The target was the CdiI C-terminal domain-containing protein from Actinomycetes.

Target sequence: MDLSYWDVARYQASWVRALQVLEGADDAVSCLISSITDPANSNFIFCWPLYRSGSVVHVQNSIIFLEEIANEFTAEEPWRFVEPRTTVDEDGHEISEWQTTIDEVREFLRVCSRTSDSHD

Starting minibinder sequence: GRDERKARAGEELVRELVADEQRQFAEFERIYAAIPSPKEARRELRRLKGQESESIRRRVEFFRWLRNN

Computed backbone of the complex, before any changes:
């Protein structure tokens, strides 16, 4: 199955690292890899760019074409390949965008990075 | 307890969202191969991906649910 390049745990670990980038600055940019196959044999990958502005995090849906990347692609730092945020594409069509908050991101990181007992 | 239940829910979210993305990925490979001009294919796929919205909305709403419960 071509789905075996990354298993779920590897996607989740990659997401944790990418979300931690957002905590580093109030204008941080990151992305979540949402679908990847072997880059040596792939035309593109899917990702969800994340654009932080203060407490708000904008989320988009994007595709990275591996032939367009001047530097060698690395899945360990996918945020390096995310373009600056825009809300319309080059043809004038709106780019679908949602938002979450840095606090919601932190809660995801808390529950996924570590489980704790029931002291809540 | 609650944290373990939330962590399991987070893992299941990742599994569900990735599976949805992998199905769309196969369709995009077919479209990429079907359009003769690589430049036009990339532009069309970029547009389609950027306008797709339903799965992103569900993911953002889940993060909100996770924090609030």
């Amino acid at each position: 199955m071509d789905l075996s390049y990354w298993d779920v745990a590897r996607y989740q670990a990659s997401w944790v690292r990418a979300l931690q980038v957002l905590e580093g600055a109030d204008d941080a940019v990151s992305c979540l890899i949402s679908s990847i196959t072997d880059p040596a044999n792939s035309n593109f990958i899917f990702c969800w760019p994340l654009y932080r502005s203060g407490s708000v995090v904008h989320v988009q849906n994007s595709i990275i074409f591996l032939e367009e990347i001047a530097n060698e692609f690395t899945a360990e730092e996918p945020w390096r390949f995310v373009e600056p945020r825009t809300t319309v594409d080059e043809d004038g069509h709106e780019i679908s965008e949602w938002q979450t908050t840095i606090d919601e991101v932190r809660e995801f990181l808390r529950v996924c990075s570590r489980t704790s007992d029931s002291h809540d | 307890g609650r944290d373990e239940r939330k962590a399991r829910a987070g893992e299941e979210l990742v599994r569900e969202l990735v599976a949805d993305e992998q199905r769309q990925f196969a369709e995009f490979e077919r479209i990429y191969a079907a359009i003769p001009s690589p430049k036009e294919a990339r532009r069309e796929l970029r547009r389609l991906k950027g306008q797709e919205s339903e799965s992103i909305r569900r993911r953002v709403e889940f993060f909100r649910w996770l924090r609030n419960n």

All structures, and the effect of every substitution, were inferred computationally rather than measured.

## Variant 1: V14I, R42P, R47L

With the starting design as the baseline, V14I, R42P and R47L sharply lowered predicted affinity. Binder V14 had rested on target Q12 and W15, R42 had formed salt bridges with target E67 and E68, and R47 had only grazed a target loop. The new complex could not be modelled reliably. Proline is the natural suspect, since it removes the charge and tends to break helices, but it was not tested alone. The starting design remained the running best.

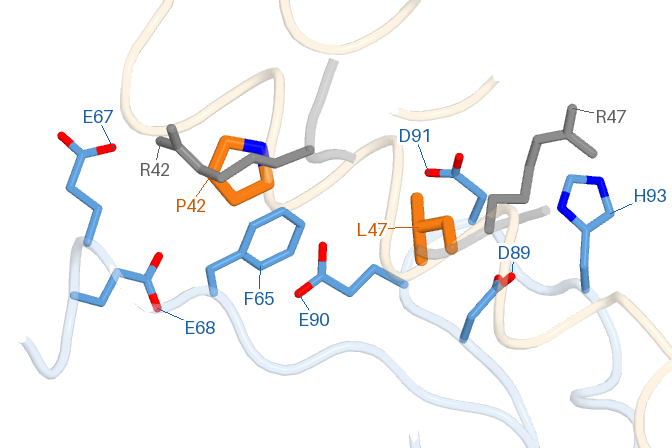
R42P and R47L near target E67, E68, D89 and H93, with old side chains gray, new ones orange and target residues blue. Throughout, dashed lines are the polar contacts of just the one model drawn; the text follows the consensus of the predictions, so the two can differ.

## Variant 2: V18I, R43A

For V18I with R43A, the prediction was no real difference. On the binder's first helix, I18 lay against target Y11 just as valine had. On the second, alanine gave up R43's glancing contact with target E90 and D91, apparently at little cost. Neither substitution was kept.

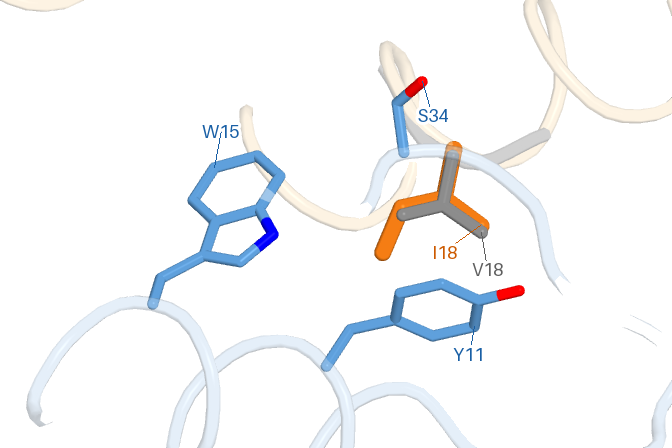
V18I beside target Y11, W15 and S34.

## Variant 3: Q22M, F25H

The Q22M and F25H variant, set against the running best, was predicted to be an equivalent binder and was set aside. Binder M22 kept glutamine's contact with target L3. Histidine at 25 lost target T37 and I45 but stayed against F44 and F46, adding hydrogen bonds to target S35 and the F44 backbone. A flat, polar ring may recover through hydrogen bonding what it loses in packing.

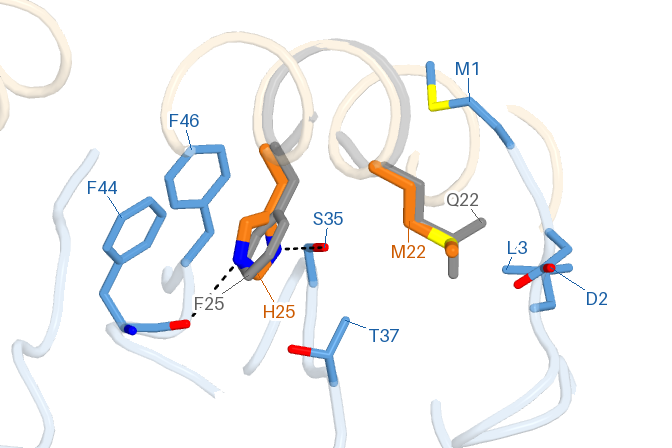
F25H and Q22M with target L3, S35, F44 and F46.

## Variant 4: G10I, R67A

Carrying G10I and R67A, the binder was predicted to bind more readily, and this became the running best. Binder G10, in the first helix, had scarcely reached target F108, whereas isoleucine packed against target Q12, F108, V111 and C112. In the third helix, A67 still touched target E104 but lost arginine's contact with E107 and salt bridge to D103. Covering a largely hydrophobic patch while replacing a flexible glycine is a plausible explanation, although the two substitutions were not separated.

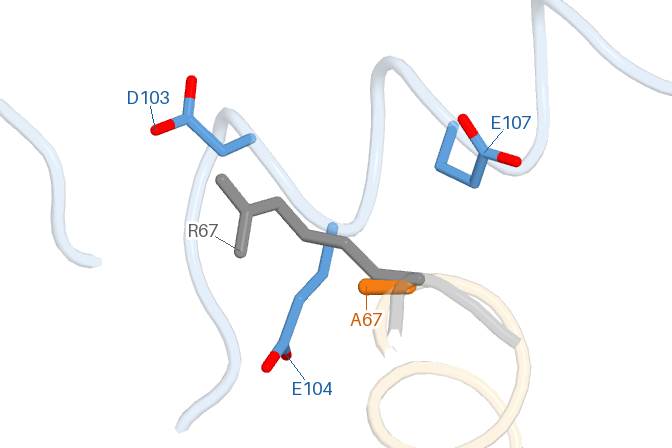
R67A opposite target D103, E104 and E107.

## Variant 5: E4K, R57M

When E4K and R57M were introduced into the running best, predicted binding held steady, and neither was retained. Binder K4 only brushed target T115 and S118, where glutamate had made no lasting contact. Binder M57 lay on target W98 as arginine had, suggesting that this contact did not depend on charge.

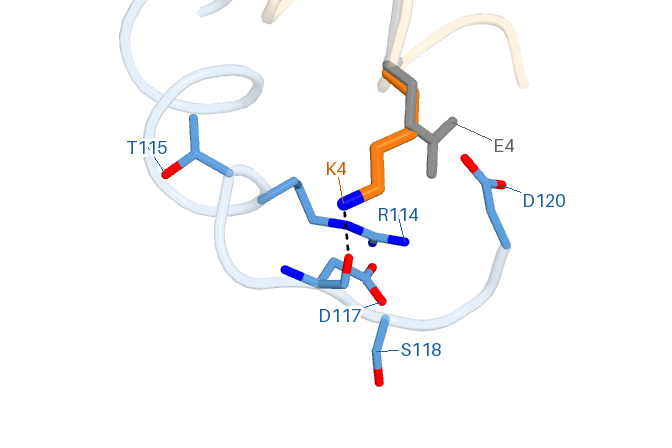
E4K near target T115, S118 and D120.

## Variant 6: A19E, K49R

Relative to the running best, A19E and K49R left predicted affinity at baseline and were not kept. Binder E19 just reached target L3, where alanine had no stable partner. At 49, in the second helix, arginine preserved lysine's packing against target F46, N61, S62 and I63 and added hydrogen bonds to target S34 and the backbone of C47 and S62. Extra hydrogen bonds often yield little, because the groups involved must first give up water.

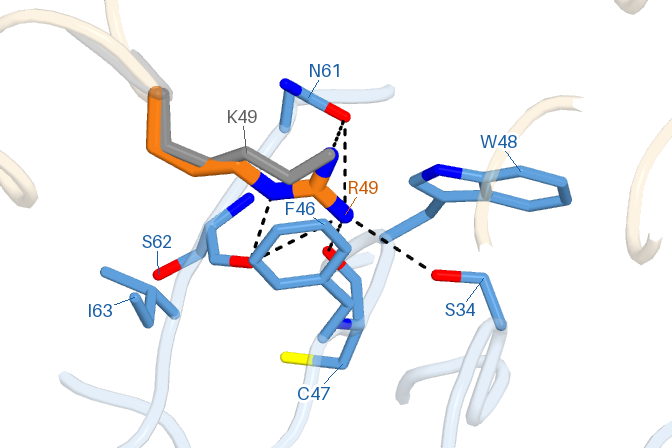
K49R among target S34, F46, C47, N61 and S62.

## Variant 7: R15I, K49L, R59V

For R15I, K49L and R59V together, the prediction was better binding, and all three entered the running best. Each exchanged a long, charged side chain for a hydrophobic one on the same surface. Binder I15 met target V8, and binder V59 met target W48. Binder L49 kept target F46, N61, S62 and I63, though without lysine's hydrogen bond to N61.

Binder S55 also gained packing and a hydrogen bond with target W48. The smaller residue at 59 may have let the third helix settle there, but this variant could not apportion the credit.

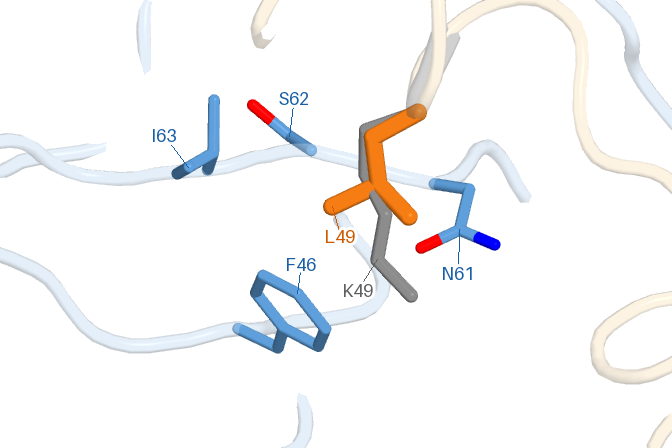
K49L against target F46, N61, S62 and I63.

## Variant 8: A7R, V14T, Q24E

The A7R, V14T and Q24E variant was computed to bind about as well as the running best, which stayed in place. Arginine shifted binder position 7 from target T115 to V111. Threonine, shaped much like valine, kept position 14 on target V8, Q12 and W15 and added a hydrogen bond to Q12. Binder E24 lay on target F46 as glutamine had. Small gains may have offset small losses, which included binder D3's salt bridge to target R114.

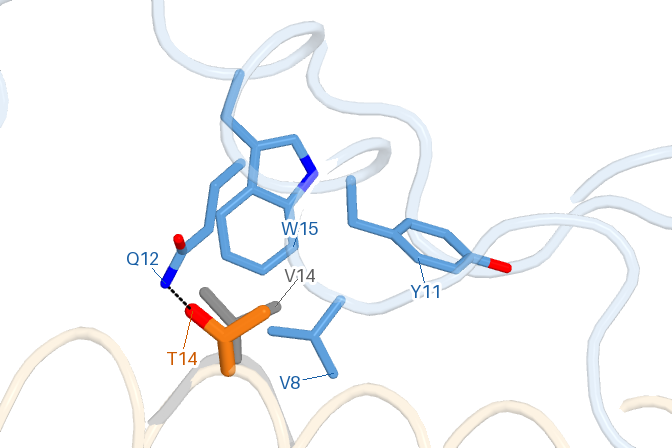
V14T beside target V8, Y11, Q12 and W15.

## Variant 9: E21Q, L49F, R64V

Given E21Q, L49F and R64V, the binder was predicted to bind less readily, and the set was dropped. Binder Q21 preserved the hydrogen bond to target S34, while V64 still touched target E104 but could not form arginine's salt bridge. Binder F49 kept leucine's partners, yet its helix neighbours L45 and R46 both lost target I63. The bulkier ring may have nudged the second helix away, or the missing salt bridge may have mattered.

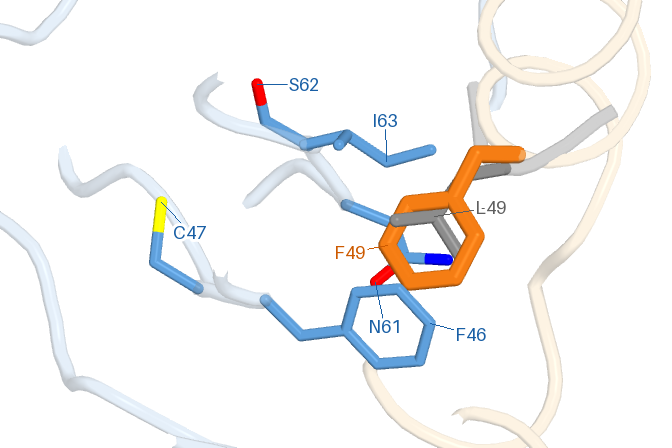
L49F with target F46, N61, S62 and I63.

## Variant 10: L45K, E61N

When L45K and E61N went into the running best, predicted binding declined, so both were discarded. Binder L45 had sat on target F44, I63 and F65, a hydrophobic patch on the strands. Lysine kept I63 but left the two rings, reaching target F46 and hydrogen bonding to N61 and the S62 backbone. E61N removed only a faint contact with target W98, so placing a charge on that patch seems the likelier cause.

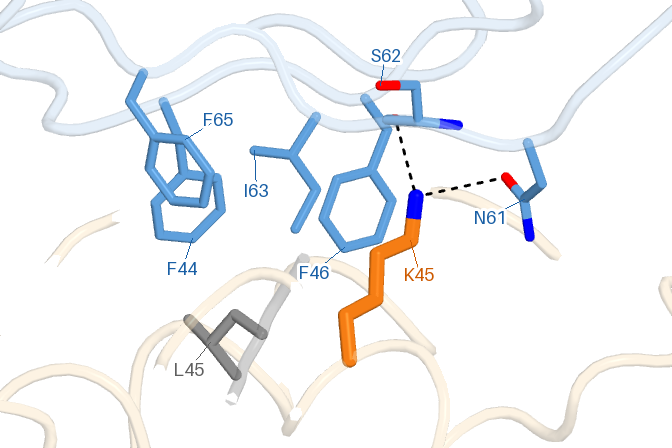
L45K among target F44, F46, N61, I63 and F65.

## Variant 11: A19P, F25I, I56S

Against the running best, A19P, F25I and I56S greatly lowered predicted affinity and were rejected. Binder I56, in the third helix, had nestled among target W48, V59, Q60, N61 and S96 through W98; serine hardly reached that site. Binder I25 held target S35 and F46 but lost T37, F44 and I45. Binder P19 gained contact with target M1, at the price of a proline within the first helix. Any of the three could have contributed.

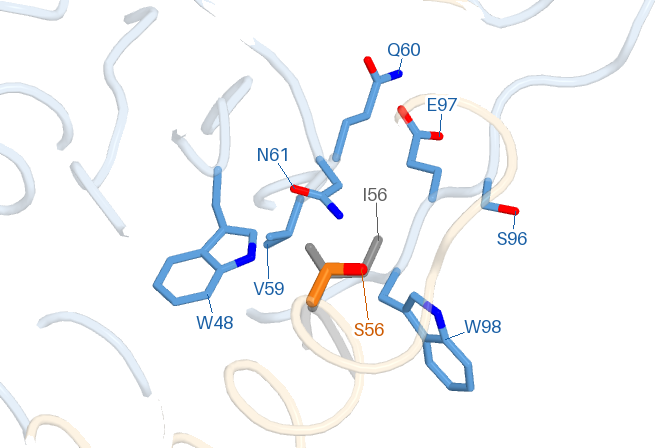
I56S with target W48, V59, Q60 and W98.

## Variant 12: V18Y, F63Q

For V18Y with F63Q, the prediction was much weaker binding, and the running best stood. Binder F63 had packed against target L19, T100, V105 and F108, a mostly hydrophobic pocket where glutamine offered only a hydrogen bond to T100. Tyrosine at 18 left target Y11 for L3, and along the same helix binder V14 lost target W15 and binder E21 its hydrogen bond to target S34. Both an emptied pocket and a crowded first helix would fit.

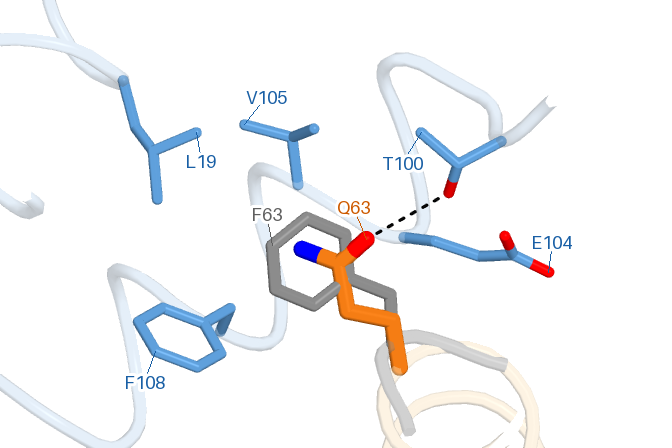
F63Q amid target L19, T100, V105 and F108.

## Variant 13: I15R, Q24E

The I15R and Q24E variant, compared with the running best, was an equivalent binder in the prediction and was not adopted. The restored binder R15 touched target V8 as isoleucine had, and E24 again stayed on target F46. Position 15 therefore looked permissive, and an unlikely main source of the gain in variant 7.

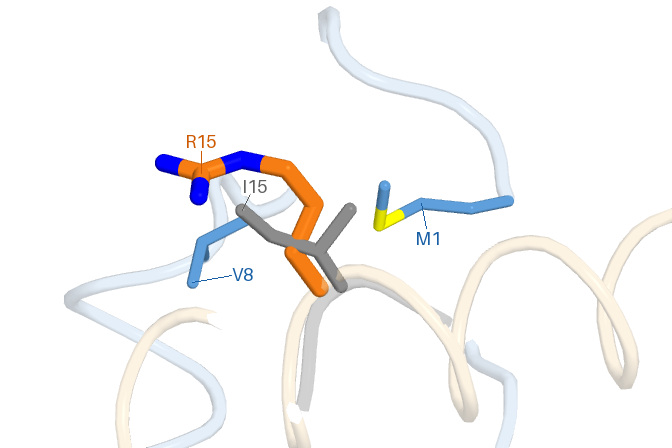
I15R near target M1 and V8.

## Variant 14: Q22M, L49K, E52S

Bearing Q22M, L49K and E52S, the binder was expected to bind as before, and none was carried forward. Methionine moved binder position 22 from target L3 to S35. Binder K49 kept leucine's packing partners and regained its hydrogen bond to target N61, while S52, in a binder loop, held N61 through its backbone alone. With both 15 and 49 apparently reversible, R59V became the likeliest contributor in variant 7, though only by indirect argument.

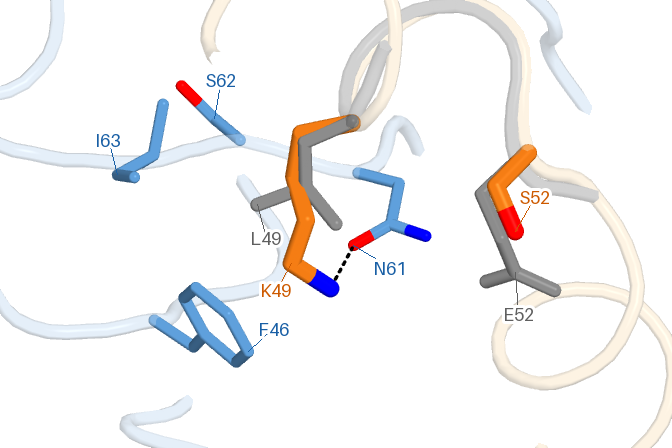
L49K and E52S beside target F46, N61, S62 and I63.

## Variant 15: R42K, E61M, F63H

When R42K, E61M and F63H were introduced, predicted binding fell steeply, leaving the running best unchanged. Binder H63 retained target F108 but lost L19, T100 and V105. Binder K42 kept the salt bridge to target E67 but not E68, and M61 lost a marginal contact with target W98. A polar residue at 63 had again accompanied a large drop, pointing to that pocket's need for hydrophobic bulk, although R42K may have shared the blame.

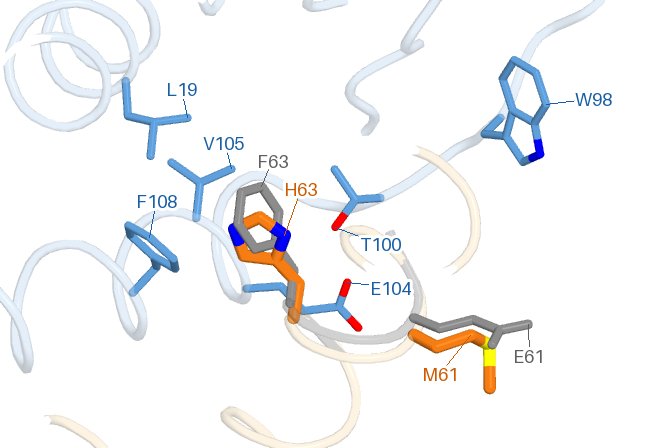
F63H and E61M with target L19, W98, V105 and F108.

## Variant 16: D3Y, I10E, I56Y

With the running best as the reference, D3Y, I10E and I56Y cut predicted affinity severely and were not kept. Binder Y3 traded salt bridges with target R110 and R114 for packing on V111 and R114. Binder E10 hydrogen bonded to target Q12 but lost V111 and C112, leaving a charged side chain against target F108. Binder Y56 kept nearly all of isoleucine's packing, though nearby E52 lost a hydrogen bond to target N61. The charge at 10 is a good suspect, but crowding at 56 and the lost salt bridges cannot be excluded.

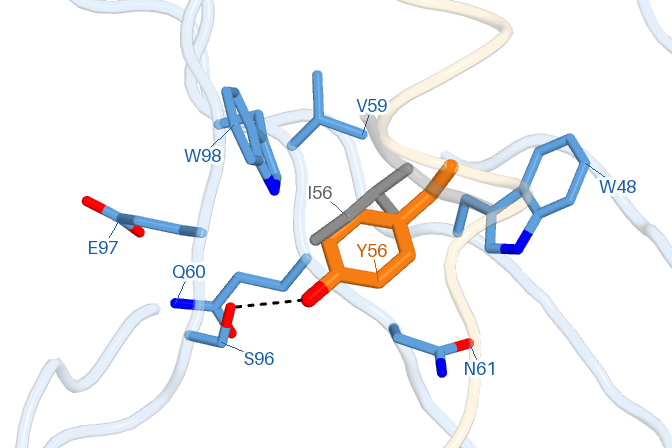
I56Y among target W48, V59, N61, S96 and W98.

## Variant 17: Q24V, F25I

For Q24V with F25I, the prediction was weaker binding, and the pair was dropped. Binder V24 still touched target F46. Binder I25 kept target F44 and F46 but lost S35, T37 and I45, and binder E21 lost its hydrogen bond to target S34, as in variant 11. Since histidine had been tolerated at 25, a flat ring seemed to matter more there than hydrophobicity alone.

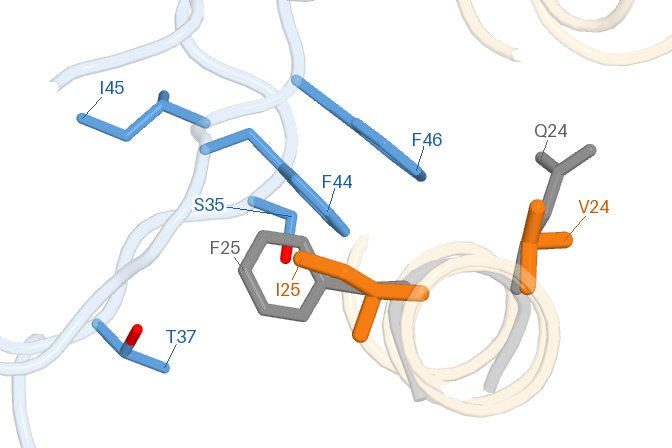
F25I and Q24V opposite target S35, T37, F44, I45 and F46.

## Variant 18: A19L, R43D

The A19L and R43D variant, set against the running best, was modelled as an equivalent binder and was not retained. Unlike alanine, binder L19 reached target M1 and L3. Binder D43 lost the salt bridges that arginine made with target E90 and D91 in the running best. These partners all lay in target loops, and the contacts either counted for little or cancelled out.

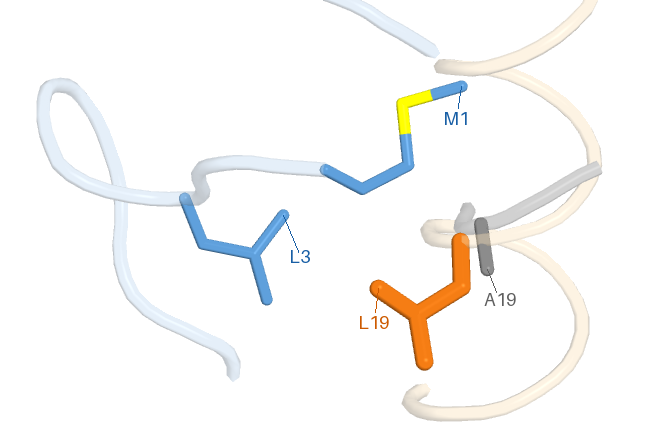
A19L next to target M1 and L3.

## The overall best design

The best design was variant 7, carrying G10I, R15I, K49L, R59V and R67A. It was predicted to bind far better than the start, with a confidently modelled interface.

Final sequence: GRDERKARAIEELVIELVADEQRQFAEFERIYAAIPSPKEARRELRRLLGQESESIRRVVEFFRWLANN

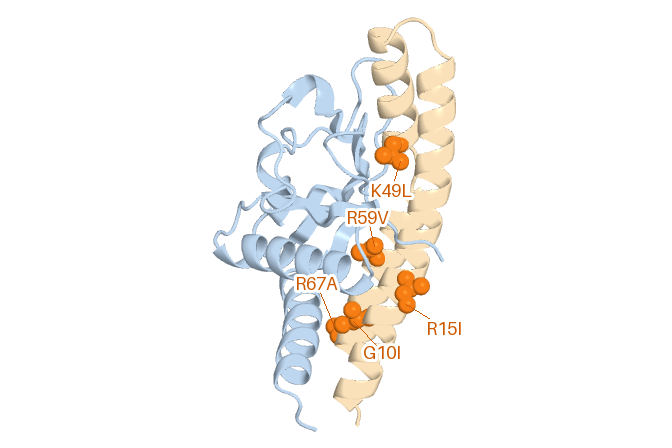
The final complex, with the target pale blue, the binder pale orange and side chains that differ from the start as orange spheres.

## What this target wants

The predictions favored well-fitted hydrophobic side chains on two target surfaces, although substitutions were always tested in groups, so each positional preference is an inference. Against the target's helices, they favored isoleucine at binder position 10, on target F108, V111 and C112, and phenylalanine at 63, among target L19, V105 and F108. Across the strands, they favored a flat ring at binder 25 on target F44 and F46, leucine at 45 on target F44, I63 and F65, and isoleucine at 56 against target W48 and W98. A compact valine at binder 59, also on target W48, probably helped.

Among charged contacts, the predictions best supported keeping binder R42 opposite target E67 and E68, with weaker evidence for the salt bridges of binder D3 and R64. Binder positions 4, 15, 22, 43 and 57 tolerated the alternatives tried. Position 49 accepted leucine, lysine or arginine, and 18 accepted valine or isoleucine.

The predictions disfavored variants with proline in a helix, polar or charged residues at binder 10, 45, 56 or 63, or large aromatic rings at 18, 49 or 56. New hydrogen bonds seldom made up for lost hydrophobic packing.